Student: The target is riboflavin kinase, the enzyme that phosphorylates vitamin B2. What sort of site does our 88-residue minibinder face on it?

Target sequence: MDAEHYVRASPAEVVRLSGVVSSGLGRAHVFMSQKHYQTQFKRVLGVGAWPGTLNVDLPEECLEEYGSLRVSAGLDEGDASTEPEPQRIDGFERDGRSFGGATAFVARISRDEGSWVDCAVLIPDLTRHTQTAEVISGTFLREGLPCEDGDVVQIELS

Starting binder: MSEEEKDLLEFMFKIIRENLEKLKSGELDISDPENRNILLFAAAYYYLAIKYGAPDEEREEILQLIKEKFGDKYTKEELYELGKRASQ

Structure prediction before any mutation:
């Protein structure tokens, strides 16, 4: 009996991701700017979202945890966890064009673990990312953290 | 320019015009987060419009609207760089 059993928590705990900030092609603005999505982002975040995403390239040691989020989002087969709780973002049609849905996971993000900003990890239904997390927030994270490409950030999901 | 890029720019342009028209002319408090987000979104549009090759008329209209609400606080070059950061 090497450890104090009474004080050891159950294995349920905060899901953590860590990775490197990168740039995308800016196409998240089409997705994020839509009023239909913004109403739902306000429900998830408590405030309107900055109409863009922060891309975080994940190292190999995070891919099992990120893969679990993809299972919870319905993108990959597996046993879905109830935590972190997935938040559904419904898609819509506009002018004959389909805008797909997504799944959001409430989180917080920091560049140096000393200052955390509320956010969500967003996994669009049609994403091709298996190794890059997209992060949304009411704050423009490149200024709010702050951060730039190449910086390491930490994400904790509730 | 792709269909998705065109849709993005058209949507952003509409939002920018609506948001800027809500602001009182000649003054914007940058310390107010809502006003800062409006500027950042407009700057992002300006950068993306250039990057995607949007018509000059749309670029100039946004610059004129920004100037009307923010005055001469930002040069065209500063708006481009701000928009580039906002779009990353």
């Amino acid at each position: 009996m090497d450890a104090e059993h009474y004080v050891r928590a159950s294995p349920a705990e905060v899901v953590r991701l860590s990775g490197v900030v990168s740039s995308g092609l800016g196409r998240a603005h089409v997705f994020m700017s839509q009023k239909h999505y913004q109403t739902q982002f306000k429900r998830v975040l408590g405030v309107g979202a900055w109409p863009g995403t922060l891309n975080v390239d994940l190292p190999e040691e995070c891919l099992e945890e990120y893969g679990s989020l993809r299972v919870s989002a319905g993108l990959d087969e597996g046993d879905a966890s109830t935590e972190p709780e997935p938040q559904r973002i419904d898609g819509f049609e506009r002018d004959g064009r389909s805008f797909g849905g997504a799944t959001a996971f409430v989180a917080r993000i920091s560049r140096d673990e000393g200052s955390w900003v509320d956010c969500a990890v967003l996994i669009p239904d049609l994403t091709r990312h298996t190794q890059t997390a997209e992060v949304i927030s009411g704050t423009f994270l490149r200024e709010g953290l702050p951060c730039e490409d190449g910086d390491v950030v930490q994400i904790e999901l509730s | 320019m792709s269909e998705e890029e065109k849709d993005l720019l058209e949507f952003m342009f509409k939002i920018i015009r609506e948001n800027l028209e809500k602001l009182k002319s000649g003054e914007l408090d940058i310390s107010d987060p809502e006003n800062r987000n409006i500027l950042l979104f407009a700057a992002a549009y300006y950068y993306l419009a250039i990057k995607y090759g949007a018509p000059d008329e749309e670029r100039e209209e946004i610059l004129q609207l920004i100037k009307e609400k923010f005055g001469d606080k930002y040069t065209k070059e500063e708006l481009y760089e701000l928009g580039k950061r906002a779009s990353q």

Tutor: The site spans loops, helices and strands, with aromatic target residues such as Phe31, Trp50 and Phe140 alongside charged ones such as Arg27, Arg97 and Glu143. All structures and outcomes here are computed predictions, plausible but untested by experiment. Each step makes one mutation in the template, meaning the best design so far, and is compared with it.

Student: What does p.Leu82Phe do? In the binder's helix 4, Leu82 only grazes the target's Glu143.

Tutor: It ranks about the same, so the template stays. Phe82 finds no lasting contact, which suggests that the position is too peripheral for a ring to help.

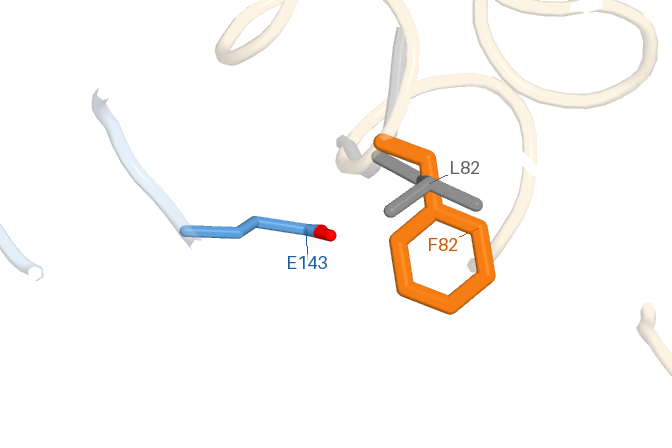
Close-up of p.Leu82Phe with target Glu143, showing the old side chain in gray, the new one in orange and the target in blue. The close-ups each come from a single predicted structure, whose polar contacts are dashed; the text goes by what most predictions agree on, which may be fewer bonds.

Student: And p.Leu8Tyr, in helix 1, where the leucine rests against target Val30?

Tutor: That ranks lower and is dropped. The binder can no longer be placed reliably on the target, so there are no new contacts to read. Perhaps a large ring with a polar tip fits poorly where leucine sits.

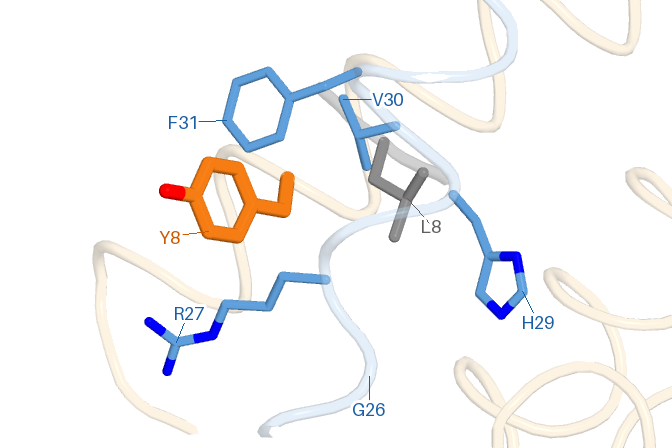
The p.Leu8Tyr mutation, with target Gly26, Arg27, His29, Val30 and Phe31.

Student: Binder Leu40, in helix 2, lies against the target's Trp50 and Phe140. How does p.Leu40Glu fare?

Tutor: Lower than the template, which keeps its leucine. No dependable binding arrangement emerges. Pressing a carboxylate against aromatic rings probably strips it of water without offering a charge partner.

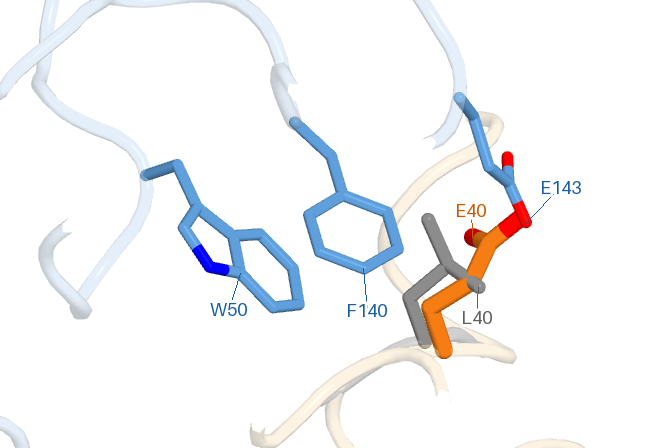
The p.Leu40Glu variant laid onto the earlier design's pose, with target Trp50, Phe140 and Glu143.

Student: Ala86, in the binder's helix 4, touches those same rings. What about p.Ala86Ile?

Tutor: The ranking hardly moves, and alanine stays. Ile86 touches Trp50 but not Phe140. Elsewhere, binder Phe11 gains target Arg97 and Phe99, and binder Met12 shifts from His29 to Val30. However, binder Ile15 leaves target Ser33, and binder Arg36 loses its salt bridge to Glu143. The gains and losses may cancel.

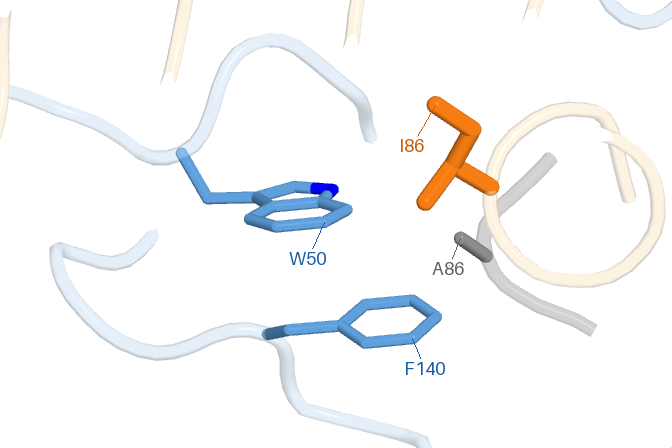
The p.Ala86Ile mutation, with target Trp50 and Phe140.

Student: What happens with p.Lys14Glu? This helix 1 lysine has no consistent contact with the target.

Tutor: The variant ranks higher and becomes the template. Glu14 has no consistent contact either, and binder Met12 loses its packing against target His29, so the contacts don't explain the gain. A more negative helix might suit the site's arginines, but that is a guess.

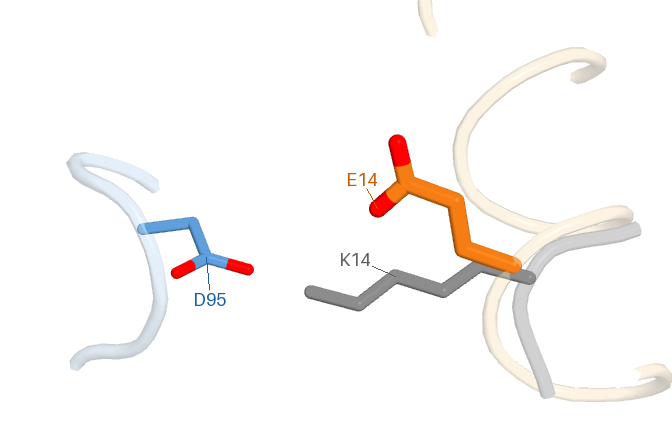
The p.Lys14Glu mutation, with target Asp95 and the old binder laid onto the new pose.

Student: In this template, binder Phe41 in helix 2 meets target His29, Ser33 and Pro51. What comes of p.Phe41His?

Tutor: It ranks lower, and phenylalanine stays. The binder's placement becomes uncertain. Histidine is aromatic too, but smaller and more polar, so it probably replaces this hydrophobic packing poorly.

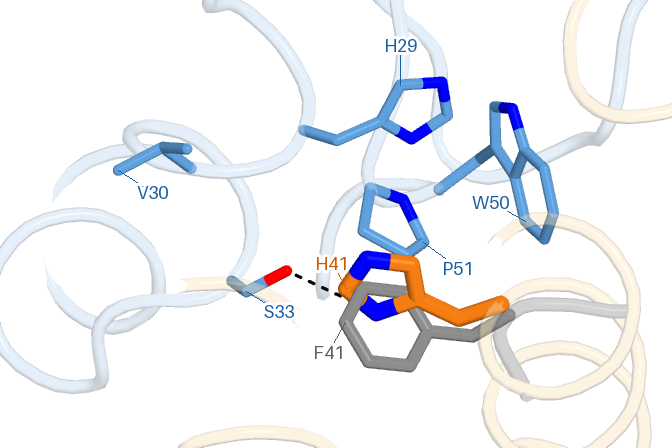
The p.Phe41His mutation, with target His29, Val30, Ser33, Trp50 and Pro51.

Student: Binder Leu8 now leans on target Phe31. How does p.Leu8Ala compare?

Tutor: This ranks lower and is set aside. Again the complex has no trustworthy geometry. Since alanine and tyrosine both lose ground, the position seems to need a medium-sized hydrophobic side chain.

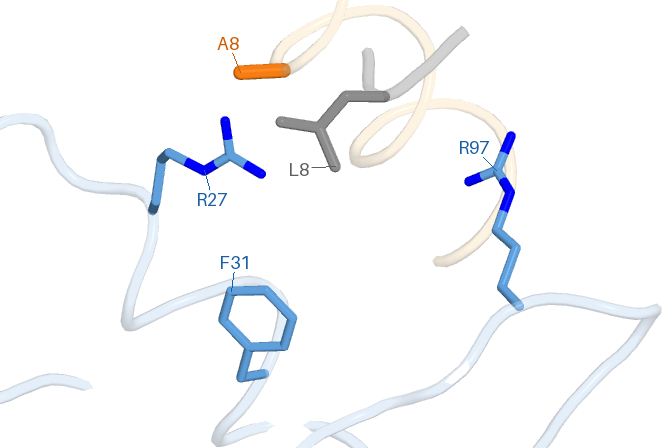
The p.Leu8Ala mutation, with target Arg27, Phe31 and Arg97.

Student: And p.Tyr45Gln, in helix 2? The tyrosine just brushes target His29.

Tutor: That step ranks far higher, and Gln45 joins Glu14 in the template. The glutamine hydrogen-bonds to the backbone of His29, and other contacts rearrange. Binder Asn19 bonds to the backbone of target Val30, binder Asp29 forms a salt bridge with target Lys42, and binder Ile30 meets target Pro51. Meanwhile the binder's Phe11 leaves Arg94, its Phe41 leaves His29, and its Arg85 loses a hydrogen bond to the backbone of Arg142. Removing the bulky ring may let the binder settle differently, which could matter more than glutamine's own bond.

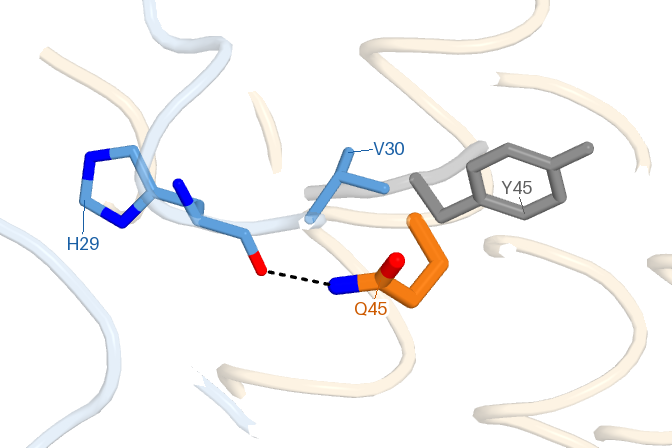
The p.Tyr45Gln mutation, with target His29 and Val30.

Student: Binder Asn37, also in helix 2, sits against target Trp50. What does p.Asn37Gln give?

Tutor: A design that ranks higher and takes over as the template. Gln37 keeps Trp50, adds packing against target Thr139, and hydrogen-bonds to the target backbone at Gly138 and Phe140. The extra methylene probably carries the amide to groups that asparagine cannot reach.

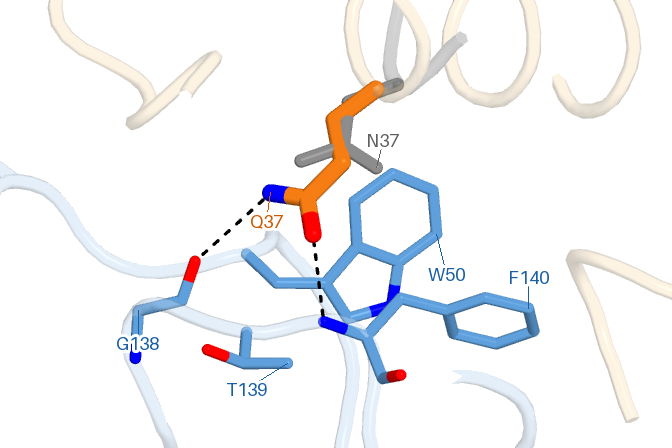
The p.Asn37Gln mutation, with target Trp50, Gly138, Thr139 and Phe140.

Student: What about p.Phe41Met, with the binder's ring now resting on target Trp50 and Pro51?

Tutor: It ranks lower, leaving the template unchanged. Met41 keeps Pro51 but trades Trp50 for His29, while binder Gln37 loses its Gly138 bond and its Thr139 packing. A flexible chain may brace this region less well than a phenyl ring.

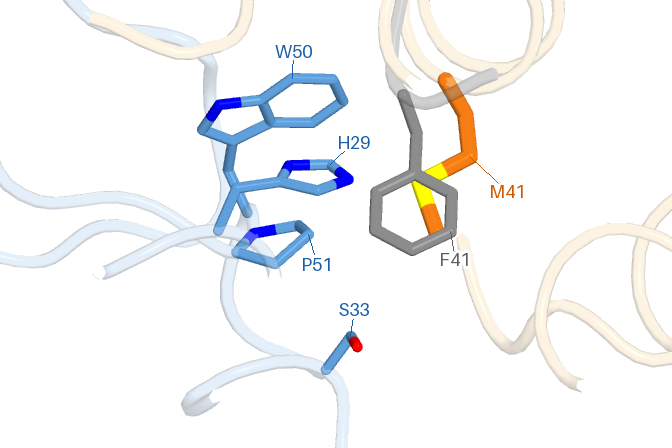
The p.Phe41Met mutation, with target His29, Ser33, Trp50 and Pro51.

Student: Binder Asp7, in helix 1, forms a salt bridge with target Arg97. Where does p.Asp7Tyr rank?

Tutor: Far lower, so aspartate stays. Tyr7 hydrogen-bonds to Arg97 and lies against it, but the charge pairing is gone. Neutral contacts apparently make a poor substitute here.

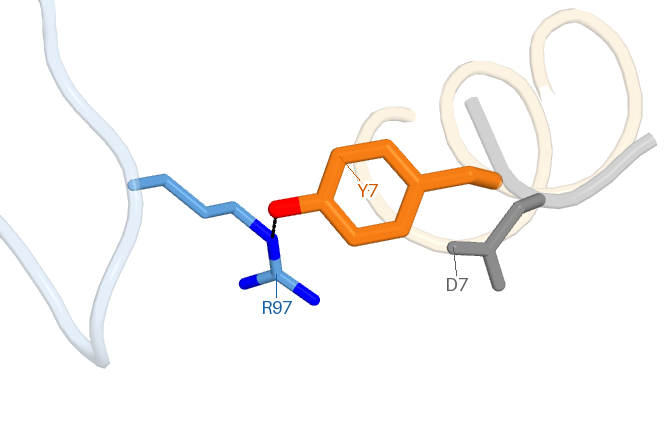
The p.Asp7Tyr mutation, with target Arg97.

Student: And p.Ile16Met? That helix 1 isoleucine makes no regular contact with the target.

Tutor: The mutation ranks lower and is not kept. Met16 makes no regular contact either. Binder Asp29 and Arg85 gain packing against target Gln38 and Arg142 respectively, but binder Asp7 loses its bridge to Arg97. An indirect shift of helix 1 could be responsible.

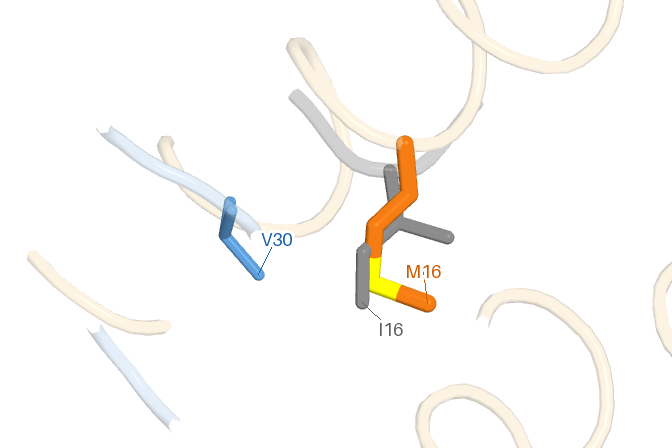
The p.Ile16Met mutation, with target Val30.

Student: In the same helix, binder Met12 nestles among target Arg27, Val30 and Phe31. What follows from p.Met12Tyr?

Tutor: The design ranks far lower, and methionine remains. Tyr12 keeps those neighbours and adds a hydrogen bond to Arg27, while binder Phe11 gains target Arg94. Yet binder Asp7 exchanges its salt bridge with Arg97 for a backbone hydrogen bond. The rigid ring may nudge the helix and spoil that pairing, so added contacts need not mean a better design.

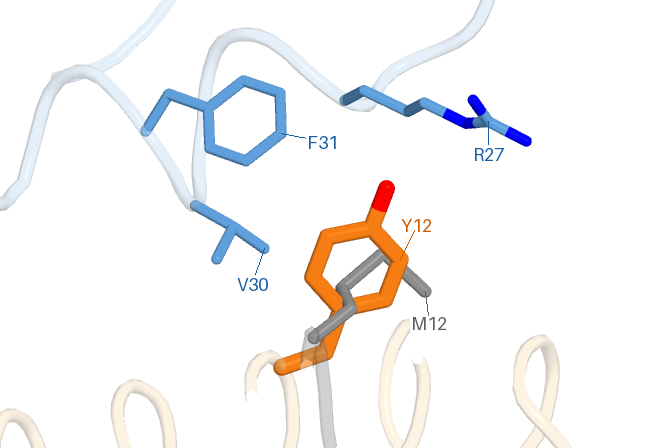
The p.Met12Tyr mutation, with target Arg27, Val30 and Phe31.

Student: Binder Tyr52, in helix 2, has only glancing contact with target Leu25 and Arg27. How does p.Tyr52Phe do?

Tutor: It ranks about level with the template, which keeps tyrosine. Phe52 merely skims target Val30, so the hydroxyl seems to contribute little.

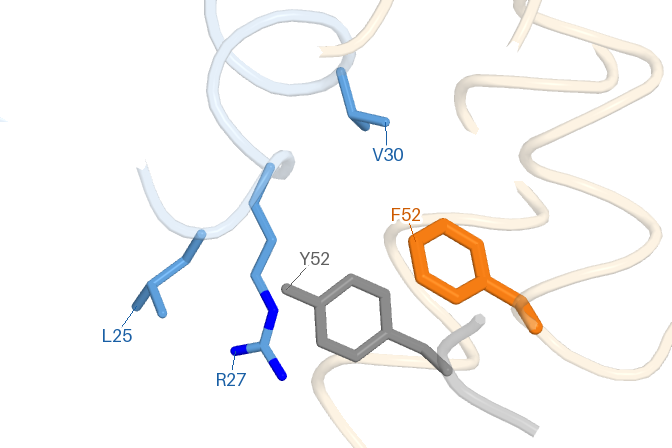
The p.Tyr52Phe mutation, with target Leu25, Arg27 and Val30.

Student: What about p.Gln45Met? In the current template, binder Gln45 scarcely reaches target His29.

Tutor: The rank is essentially unchanged, and glutamine stays. Met45 packs against target His29 and Val30. Binder Asp7 gains a backbone hydrogen bond with Arg97, and binder Asp29 a salt bridge with target Lys35. That methionine serves about equally well suggests the earlier gain comes mainly from replacing tyrosine with something slimmer and more flexible.

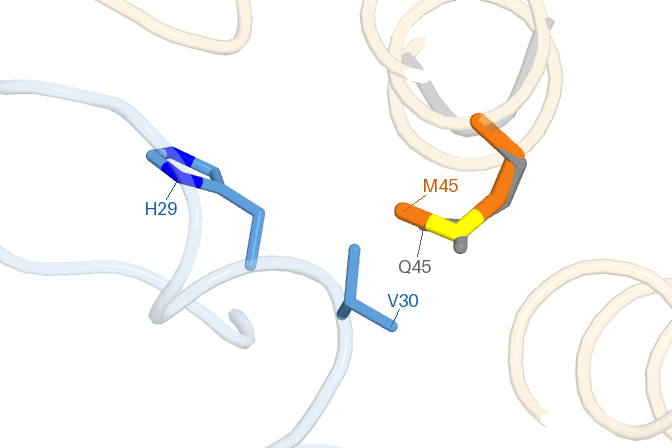
The p.Gln45Met mutation, with target His29 and Val30.

Student: And p.Phe41Trp, where the binder's phenylalanine still contacts target Trp50 and Pro51?

Tutor: It ranks lower and is discarded. Trp41 keeps both partners, adds target Ser33 and hydrogen-bonds to the backbone of His29, so the contacts alone don't account for the drop. With histidine and methionine also lower, phenylalanine's particular size and nonpolar ring seem to fit best.

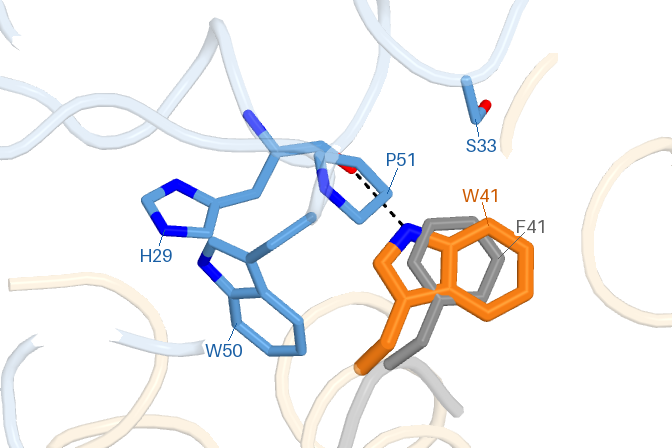
The p.Phe41Trp mutation, with target His29, Ser33, Trp50 and Pro51.

Student: Which design is best overall?

Tutor: The template carrying p.Lys14Glu, p.Tyr45Gln and p.Asn37Gln. It ranks far higher than the start, and its interface is predicted with confidence.

Final binder: MSEEEKDLLEFMFEIIRENLEKLKSGELDISDPENRQILLFAAAQYYLAIKYGAPDEEREEILQLIKEKFGDKYTKEELYELGKRASQ

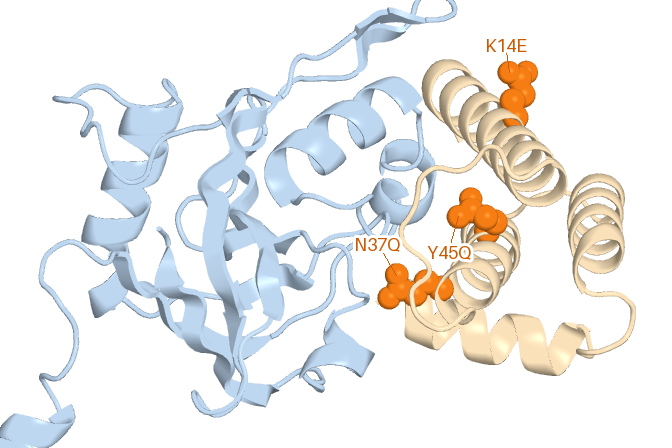
The whole final complex, with the target pale blue, the binder pale orange and side chains that differ from the start as orange spheres.

Student: So what does this target want from a binder?

Tutor: On the binder's helix 1, the predictions favor a negative charge at position 7 to pair with target Arg97, leucine at 8 and flexible methionine at 12. Binder Phe11, Met12 and Ile15 cover the target's Val30 and Phe31 region. On helix 2, they favor hydrophobic Leu40 and Phe41 against the patch formed by target Trp50, Pro51 and Phe140, glutamine at 37 to reach the target backbone, and a slender side chain at 45. Binder Glu18 and Arg36 form salt bridges with target Arg94 and Glu143, though no step tests them directly. Glutamate is preferred to lysine at 14, for unclear reasons.

The predictions disfavor a negative charge at binder position 40, tyrosine at 7, 8, 12 or 45, alanine at 8, methionine at 16, and histidine, methionine or tryptophan at 41. They also caution against gaining contacts at the cost of the salt bridge to target Arg97.